Scientist: The target is an MmpS family membrane protein from Streptomyces.
Target sequence: MLDTGDDRADKESAVPTAAVTYEVLGEGTADITYRGDGDDDRADTVKNAELPWKKTVDVPLGTAPVISITLGEKGGEASCTLAVRGKHVQRSTASGAYGRSTCTTELSAPEPSAPTEETG
Starting nanobody, numbered straight along its chain: EVQLVESGGGVVQPGGSLRLSCVASRINYRLDAMAWYRQTPGNQRDWLATIISDGFTAYADSVKGRFTVSRDNAKNTVYLQMNSLRPEDTALYYCRDEIGGYWGQGTLVTVSS

This is the structural model for those sequences.
Amino acid sequence: MLDTGDDRADKESAVPTAAVTYEVLGEGTADITYRGDGDDDRADTVKNAELPWKKTVDVPLGTAPVISITLGEKGGEASCTLAVRGKHVQRSTASGAYGRSTCTTELSAPEPSAPTEETG
Amino acid sequence: EVQLVESGGGVVQPGGSLRLSCVASRINYRLDAMAWYRQTPGNQRDWLATIISDGFTAYADSVKGRFTVSRDNAKNTVYLQMNSLRPEDTALYYCRDEIGGYWGQGTLVTVSS
């Protein structure tokens, strides 16, 4: 008899999320690695992404959204930015050949059970 | 004000292993996004691996499968396990706090026969 059976399919629907917008500002191209939706632990990678670049994802509370940029051999300058629910919370600039920058923040974990804020 | 201190570098033969450590030396320091880089003379610092506060990791293609980054929050320490080392891995290895922009002073790894 299966001990925890087929329960795993519905665990994730209750976790609240926040809209997170990743942006990379600049000209030309860069390699971009970012944490996507939150359904898995894999980074999404866009090689030679054309700038400017932008993506919004819903990120589960209690996780850490992250975006990294890496410039190519020709260098230049590019900045990552990270916004949570439309509010900019971090910016960082990469410059020069193979320059690299990372933006990340902490999203608060879902509230403890003592105050019930899940409806509001 | 924050110091990051790398250690564990040394001389090793090709095919060998080393584990590097990076310790944050101030109380209440957060390891939100920590990364390892390396640098050879005359070249830029190359990114190798990143670890995020919740354990998420990413690796450069050149080291994927050979290097593993990990963390021990109780010790405020990030590690880089380097296996199957090659002469081209010879470099000065740095850890970096990607959020605060702080660098350590580096630890030298030499891989030679």
């Amino acid at each position: 008899m299966l001990d925890t059976g087929d329960d795993r399919a519905d665990k994730e629907s209750a976790v609240p999320t926040a809209a997170v917008t990743y942006e990379v500002l600049g000209e030309g191209t860069a390699d971009i690695t970012y944490r996507g939706d939150g359904d898995d632990d894999r980074a999404d990678t866009v090689k030679n992404a054309e700038l400017p670049w932008k993506k919004t994802v819903d990120v589960p509370l209690g996780t850490a959204p992250v975006i990294s940029i890496t410039l190519g051999e020709k260098g230049g300058e590019a900045s990552c930015t990270l916004a949570v629910r439309g509010k900019h919370v971090q910016r960082s600039t990469a410059s020069g050949a193979y320059g690299r920058s990372t933006c990340t923040t902490e999203l608060s974990a879902p509230e403890p059970s003592a105050p019930t804020e899940e409806t509001g | 004000e924050v110091q990051l201190v790398e250690s564990g570098g040394g001389v090793v033969q090709p095919g060998g292993s080393l584990r590097l450590s990076c310790v944050a030396s101030r109380i209440n320091y957060r390891l939100d996004a920590m990364a390892w880089y390396r640098q050879t003379p005359g070249n830029q610092r190359d990114w190798l691996a990143t670890i995020i506060s919740d354990g998420f990791t990413a690796y450069a293609d050149s080291v994927k499968g050979r290097f593993t980054v990990s963390r021990d929050n109780a010790k405020n320490t990030v590690y880089l396990q380097m296996n199957s080392l090659r002469p081209e891995d010879t470099a000065l290895y740095y850890c970096r706090d990607e959020i605060g922009g702080y660098w350590g002073q580096g630890t030298l790894v030499t891989v030679s026969s």
Nothing here has been measured: the structures and every effect on binding are a model's predictions. Take A58→M in CDR2 and G101→N in CDR3, made together. Does the A58→M, G101→N mutant bind the target more tightly than the starting nanobody, our first running best, does?

Colleague: Yes, more tightly, by prediction, so it becomes the running best. A58 has no steady contact with the target, whereas M58 packs against the target's T33, A43 and V66. Position 101 touches nothing either way. Methionine's longer, nonpolar side chain probably helps by covering surface that alanine leaves bare, though the two mutations aren't tested apart. Nearby, E98 gains an H-bond to the target's T102, while I99 loses its packing on T104.

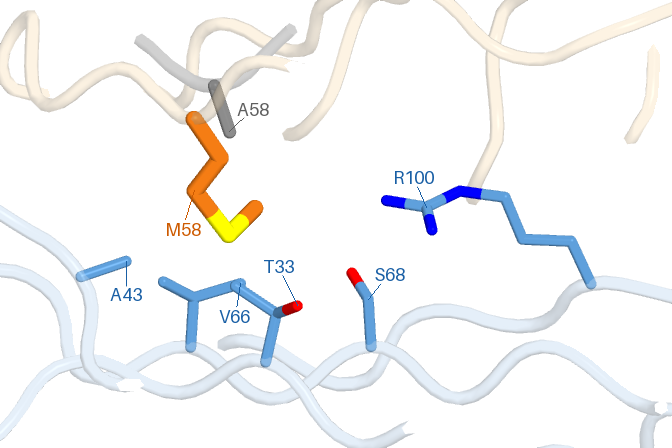
A58→M beside the target's T33, A43, V66, S68 and R100, with the old side chain gray, the new one orange and the target's residues blue. Only one of the repeated predictions is pictured each time, with dashes for its possible hydrogen bonds; some don't hold up in repeat predictions, and the text doesn't count them.

Scientist: Next, D32→L in CDR1 with T50→D in CDR2. True or false: D32→L plus T50→D strengthens predicted binding to the target?

Colleague: True, predicted binding improves, and this mutant is the new running best. D32 sits close to the target's E106, acid facing acid; L32 packs on E106 instead. T50 only grazes the target's R100, while D50 forms a salt bridge with it. Both changes make sense as charge matching: one removes a likely repulsion, the other adds an attraction. The pair is never split, so neither mutation gets sole credit.

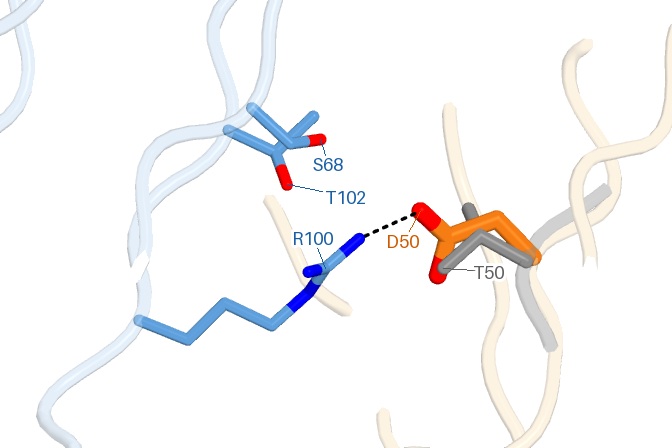
T50→D beside the target's S68, R100 and T102.

Scientist: Staying in CDR2, consider D54→R and F56→Y. Had the designers chosen both, would the binder be expected to hold onto the target more firmly?

Colleague: No, far less firmly, according to the model, so the running best stays. In it, D54 forms a salt bridge with the target's R35 and an H-bond to the backbone of A64, and F56 packs across R35, D41, R42, A43 and V66. The mutant has no reliably predicted pose, so its new contacts can't be read. One plausible problem is that R54 puts a positive charge where D54 was pairing with the positive R35. What F56→Y adds to the loss is unknown.

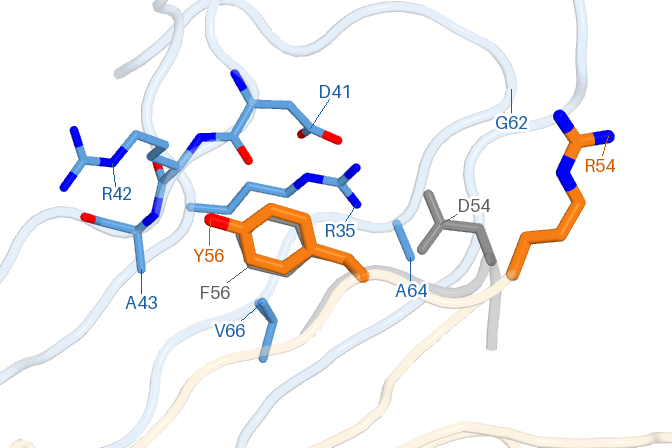
D54→R and F56→Y laid onto the earlier design's pose, near the target's R35, D41, R42, A43, G62, A64 and V66.

Scientist: I'm tempted to drop N28→S in CDR1 plus S53→F in CDR2 from the panel. Would that mean missing a better predicted binder?

Colleague: No, drop it; predicted binding declines, and the running best is unchanged. Position 28 has no steady target contact before or after. S53 packs on the target's E106 and H-bonds to it; F53 packs on A64 and E106 but has no H-bond. Phenylalanine's side chain can't form an ordinary H-bond, so losing that polar link is a possible cost here.

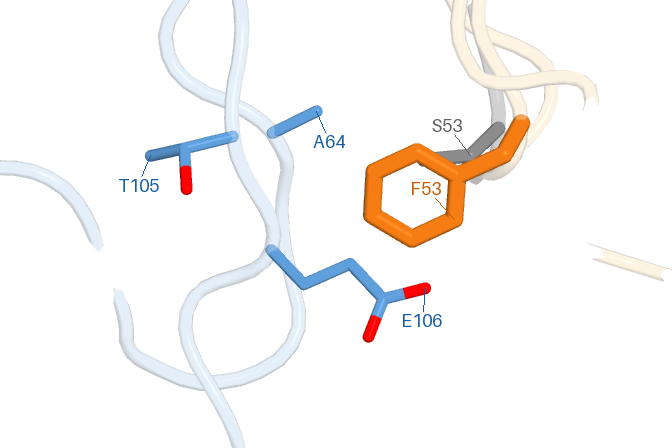
S53→F beside the target's A64, T105 and E106.

Scientist: What about L32→K in CDR1 with F56→W in CDR2? True or false: the pair would boost the binder's predicted affinity for the target?

Colleague: False; predicted affinity goes down, so we keep the running best. L32 packs on the target's E106, but K32 barely reaches T104. W56 still packs on R35, D41, A43 and V66, gives up R42, and gains an H-bond to the backbone of D40. M58 loses its packing on V66, while E98 regains its H-bond to T102. With gains and losses this mixed, the contacts don't really explain the drop.

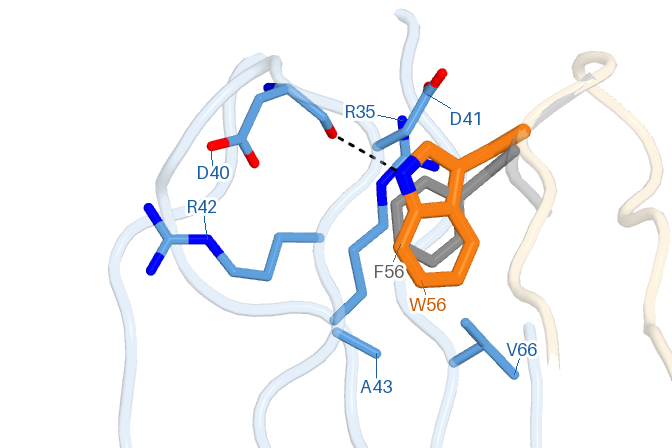
F56→W beside the target's R35, D40, D41, R42, A43 and V66.

Scientist: Now four at once: D50→T, S53→F and T57→K in CDR2, and G100→Y in CDR3. Does this mutant bind the target more tightly than the running best does?

Colleague: Yes, more tightly, by prediction, and all four mutations carry forward. T50 restores the starting residue and H-bonds to the target's R100 in place of D50's salt bridge. F53 now packs on A64, T104, T105 and E106, more widely than in the earlier S53→F mutant. K57 has no steady contact, and Y100 only brushes Q90. Elsewhere, A33 packs on T102, I52 reaches T104, and R96 H-bonds to the backbone of R100. F53's large aromatic surface may help in this setting, but four mutations share the credit.

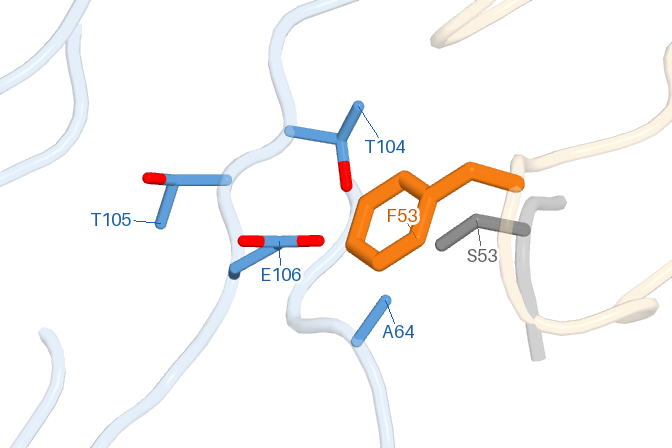
S53→F, made alongside D50→T, T57→K and G100→Y, beside the target's A64, T104, T105 and E106.

Scientist: From that running best, try F53→W, D54→V and F56→L in CDR2 with E98→G in CDR3. True or false: this combination strengthens predicted binding to the target?

Colleague: False; predicted binding gets much weaker, and the running best stands. Before the change, F53 packs on the target's A64 and T104 to E106, D54 pairs with R35, F56 covers R35, D41, R42 and A43, and E98 has a salt bridge with R100 plus H-bonds to T102. The mutant's pose is too uncertain to show what replaces them. Glycine has no side chain to keep E98's salt bridge, which is one likely loss among four changes.

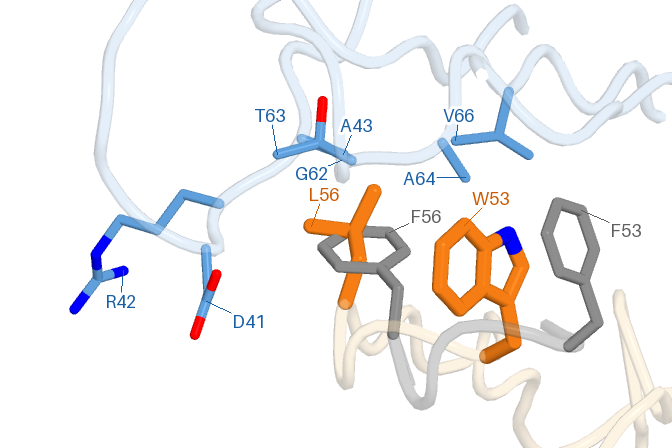
F53→W and F56→L near the target's D41, R42, A43, G62, T63, A64 and V66.

Scientist: Then T50→F in CDR2 with E98→S in CDR3. Had the designers chosen these, would the binder be predicted to hold onto the target more firmly?

Colleague: No, less firmly, the model says; the running best stays. T50's H-bond to the target's R100 disappears, and F50 packs on V66 instead. S98 keeps only the backbone-to-backbone H-bond with T102, losing the salt bridge with R100. F56 gains V66 but loses R42, and M58 gains T33. The likely lesson is that extra nonpolar packing doesn't repay two lost polar links to R100.

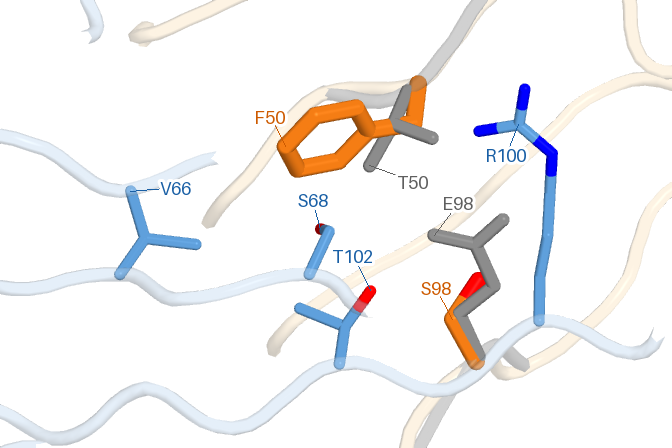
T50→F and E98→S beside the target's V66, S68, R100 and T102.

Scientist: I'm tempted to drop I52→F plus D54→E, both in CDR2. Would that mean missing a better predicted binder?

Colleague: No, drop it; predicted binding declines sharply, and the running best holds. F52 still packs on the target's V66 and T104 and adds T102. E54 keeps both the salt bridge with R35 and the H-bond to the backbone of A64. The losses are around them: A33 leaves T102, T50 loses its H-bond to R100, and F53 leaves A64. Both new side chains are larger, so they may be crowding their neighbors, but the pair can't be separated.

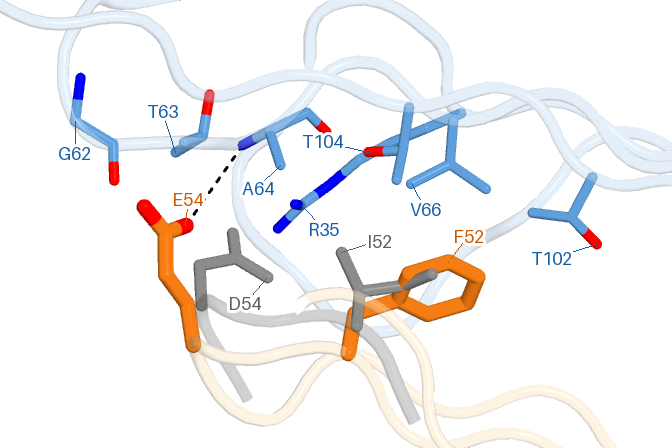
I52→F and D54→E near the target's R35, G62, T63, A64, V66, T102 and T104.

Scientist: L32→T in CDR1 with E98→Y in CDR3: true or false, would they boost the binder's predicted affinity for the target?

Colleague: False; predicted affinity falls a long way, and we keep the running best. L32 barely meets the target's T104, while T32 packs on E106. Y98 packs on T102 and T104, but E98's salt bridge with R100 and its H-bonds to T102 are gone. The whole binder also shifts in the model, costing T50's H-bond to R100 even as K57 gains a salt bridge with D41. Tyrosine carries no negative charge to pair with R100, a probable part of the loss.

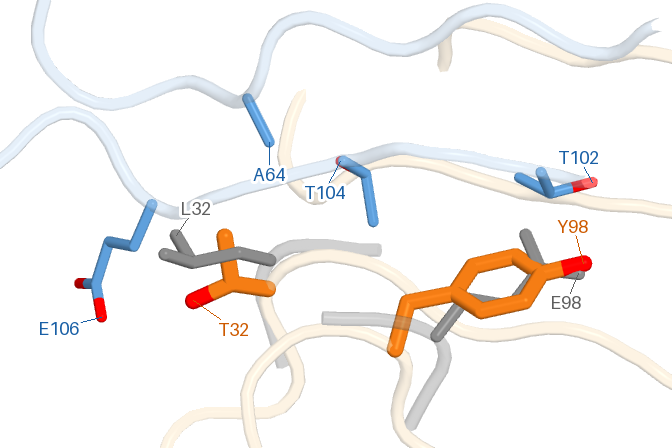
L32→T and E98→Y, with the old binder laid onto the new pose, near the target's A64, T102, T104 and E106.

Scientist: How about L32→Q in CDR1 and R96→W in CDR3? Does that mutant bind the target more tightly than the running best does?

Colleague: No, far less tightly, by prediction, so nothing carries forward. L32's faint touch on the target's T104 vanishes with Q32. R96 H-bonds to the backbone of R100; W96 merely grazes that residue. E98 also loses its packing on R100 and its backbone H-bond with T102. Tryptophan is bulky and uncharged, so it may both fail to replace arginine's H-bond and disturb E98.

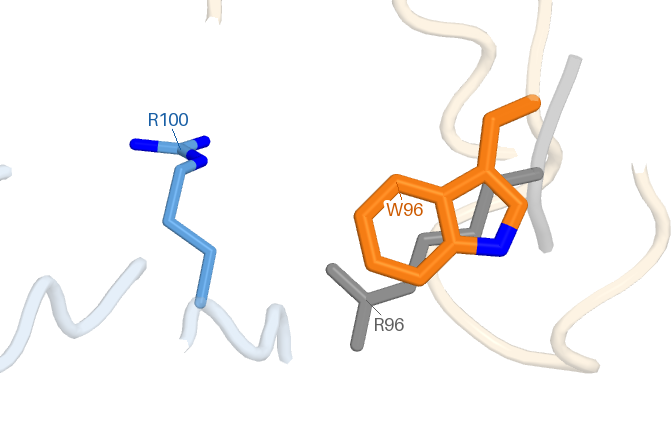
R96→W beside the target's R100.

Scientist: Next, L32→T in CDR1 with D54→S in CDR2. True or false: this pair strengthens predicted binding to the target?

Colleague: False; predicted binding is essentially unchanged, and the running best stays as it is. T32 touches the target's T104 as lightly as L32 did. S54 loses the salt bridge with R35 and the H-bond to the backbone of A64, leaving only slight contact with either residue. Meanwhile F56 gains packing on V66, and M58 on S68. Those gains may offset the loss. Either way, D54's salt bridge looks useful rather than indispensable.

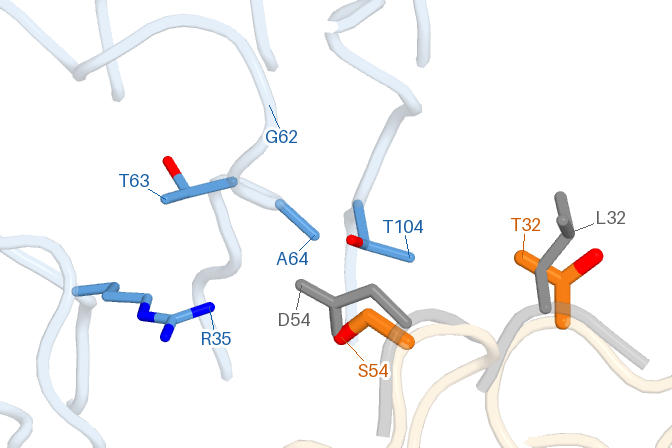
L32→T and D54→S near the target's R35, G62, T63, A64 and T104.

Scientist: Suppose CDR2 gets I52→M and D54→Q. Had the designers chosen both, would the binder be predicted to hold onto the target more firmly?

Colleague: No, less firmly, in the model's view, and the running best remains. M52 keeps V66 on the target but trades T104 for T102. Q54, being neutral, loses the salt bridge with R35 yet keeps the H-bond to the backbone of A64. F53 loses its packing on A64, T105 and E106. That shrinking nonpolar contact is a likelier cost than the missing salt bridge, since the S54 mutant held level without one.

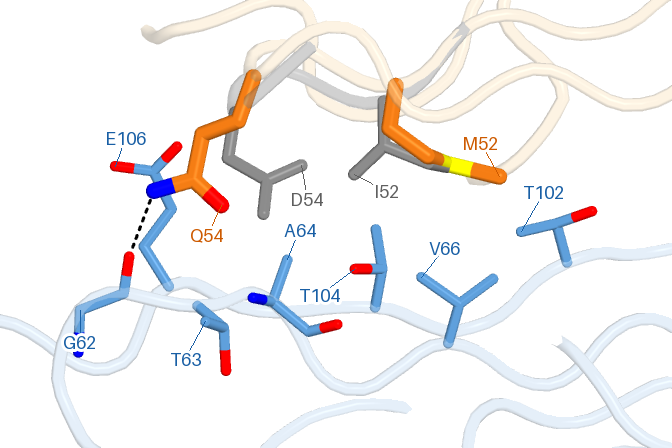
I52→M and D54→Q near the target's G62, T63, A64, V66, T102, T104 and E106.

Scientist: I'm tempted to drop R96→Q plus I99→Y, both in CDR3. Would that mean missing a better predicted binder?

Colleague: No, drop it; predicted binding declines badly, and the running best is kept. Q96 has no steady contact, so R96's H-bond to the backbone of the target's R100 is lost. Y99 still packs on Q90, but the H-bond from residue 99's own backbone to S92 is gone. A33, I52 and E98 also lose packing on T102, T104 and R100 respectively. Glutamine is shorter than arginine and may not reach, though I99→Y could be just as much to blame.

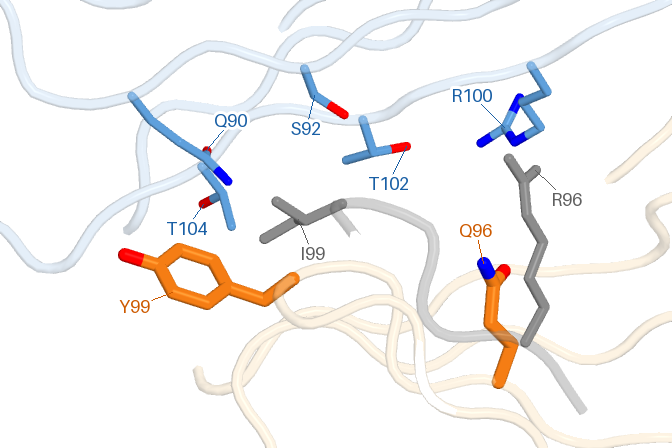
R96→Q and I99→Y near the target's Q90, S92, R100, T102 and T104.

Scientist: Then F53→G in CDR2 with Y100→I in CDR3. True or false: they would boost the binder's predicted affinity for the target?

Colleague: False; predicted affinity drops heavily, so the running best stays. F53 packs on the target's A64, T104, T105 and E106, and G53 touches none of them steadily. Y100's light contact with Q90 also goes. L32 and F56 pick up E106 and V66, but A33, I52 and E98 each lose a contact. Glycine has no side chain to fill phenylalanine's place, which probably matters more than the faint contact lost at position 100.

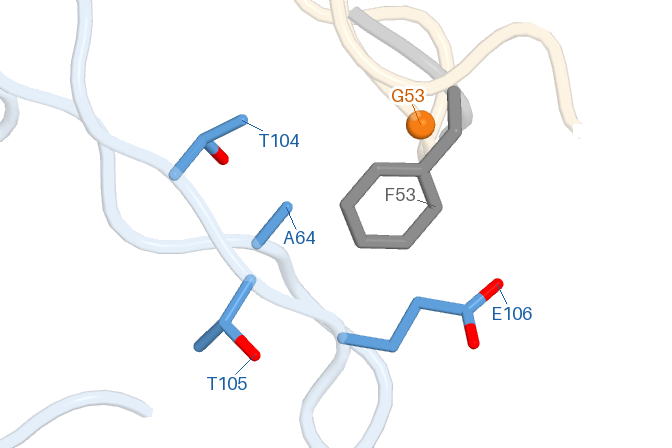
F53→G beside the target's A64, T104, T105 and E106.

Scientist: Another four: A33→L in CDR1, T50→Y and D54→I in CDR2, and R96→S in CDR3. Does this mutant bind the target more tightly than the running best does?

Colleague: No, much less tightly, by prediction; the running best is untouched. L33 packs on the target's T102 and T104, Y50 on V66, and I54 on T63 and A64. In exchange, T50's H-bond to R100, D54's salt bridge with R35 and R96's H-bond to the backbone of R100 all vanish, and the binder shifts. Added nonpolar contact apparently doesn't make up for so many polar links lost together.

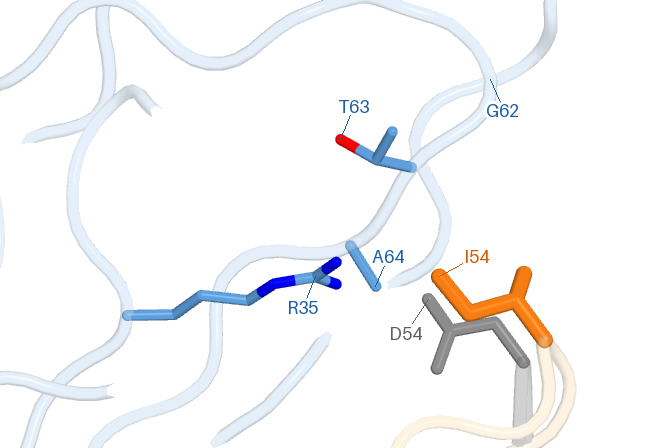
D54→I beside the target's R35, G62, T63 and A64.

Scientist: What about F53→N in CDR2 and I99→T in CDR3? True or false: the pair strengthens predicted binding to the target?

Colleague: False; predicted binding is essentially unchanged, so neither mutation is carried forward. N53 gives up F53's broad packing but H-bonds to the target's E106. T99 keeps the packing on Q90 and the backbone H-bond to S92, and its side chain adds an H-bond to the backbone of T102. The new polar links may balance the lost packing, since both new side chains can H-bond.

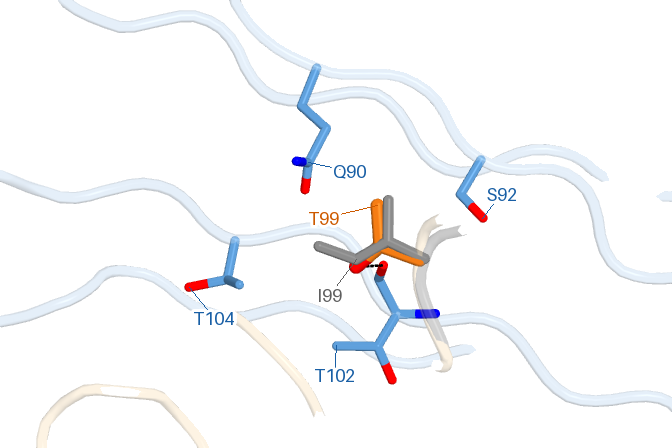
I99→T beside the target's Q90, S92, T102 and T104.

Scientist: Next, R30→S in CDR1, F53→Y in CDR2, and R96→K and I99→L in CDR3. Had the designers chosen all four, would the binder be predicted to hold onto the target more firmly?

Colleague: No, less firmly, the model predicts, and we keep the running best. R30's salt bridge with the target's E106 shrinks to a light touch from S30. Y53 packs on A64 and E106 and H-bonds to the backbone of L107, but loses T104 and T105. K96 makes no steady contact, and L99 swaps Q90 and S92 for T104. Serine's lack of charge explains the lost salt bridge, though not how much of the decline it causes.

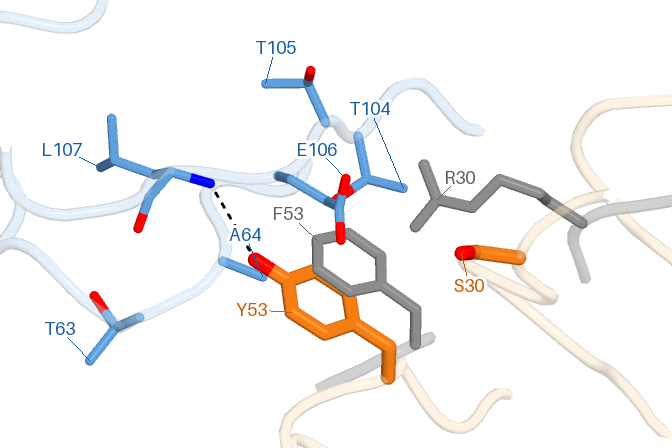
R30→S and F53→Y near the target's T63, A64, T104, T105, E106 and L107.

Scientist: I'm tempted to drop F53→S plus M58→A, both in CDR2. Would that mean missing a better predicted binder?

Colleague: No, drop it; predicted binding declines. S53 barely meets the target's A64 and E106, where F53 packs on both and on T104 and T105. M58 has only light contacts with T33, V66, S68 and R100, and A58 has none. L32 gains E106 and F56 gains V66, evidently not enough. Two smaller side chains probably leave too much of the target uncovered.

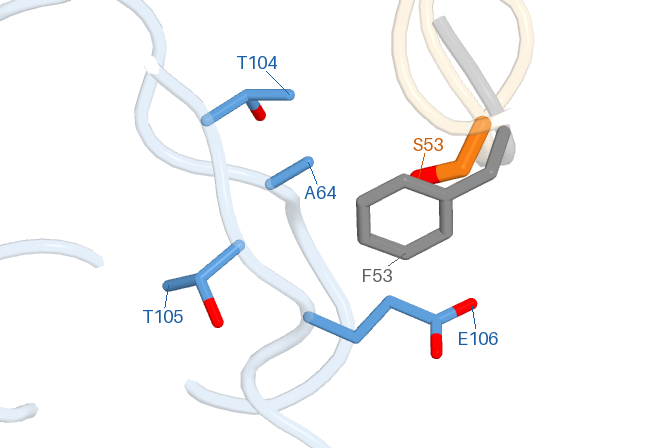
F53→S beside the target's A64, T104, T105 and E106.

Scientist: So which design finishes on top, and what does this target want from a binder?

Colleague: The best is the mutant that brought in T50, F53, K57 and Y100 together, on top of L32, M58 and N101. It is predicted to bind far better than the starting nanobody.
Final sequence: EVQLVESGGGVVQPGGSLRLSCVASRINYRLLAMAWYRQTPGNQRDWLATIIFDGFKMYADSVKGRFTVSRDNAKNTVYLQMNSLRPEDTALYYCRDEIYNYWGQGTLVTVSS

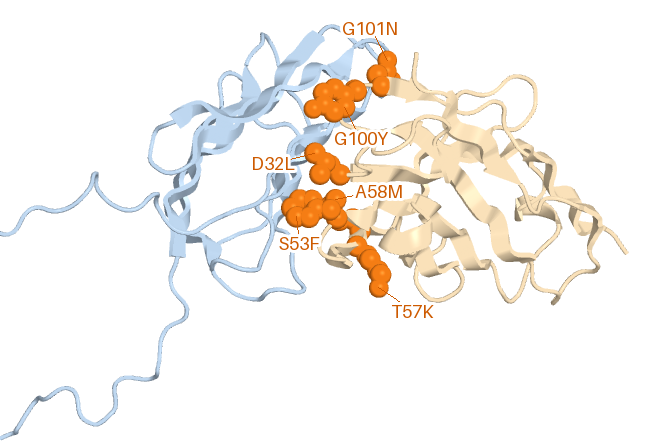
The whole final complex, target pale blue and binder pale orange, with the side chains that differ from the start as orange spheres.

Colleague: Every mutant changed at least two residues, so these lessons are what the predictions favor, not proof about single positions.

Around the target's R100 and T102, they favor E98, whose acid pairs with R100; G, S and Y all came with losses. They favor R96 too, for its H-bond to the backbone of R100, since W, Q, S and K all appeared in weaker mutants. Position 50 suits a short side chain that is polar or acidic: T and D both appear in improved designs, F and Y only in declines.

Along A64 and T104 to E106, F53 offers broad packing. N53 held level with an H-bond to E106, while W, Y, G and S came with losses. F53 itself first appeared in a weaker mutant, so its surroundings matter. R30 pairs with E106, and position 32 is better without an acid there; L or T seems acceptable.

Over R35 to A43 and V66, keep F56 and I52, because every replacement tried came with a decline. M58 adds useful nonpolar cover. An acid at 54 can pair with R35, but S54 held level, so that charge isn't essential. At 99, I or T looks safer than Y or L.

Above all, avoid giving up polar partners of R100 for nonpolar bulk, placing an acid near E106, or stripping position 53 down to glycine.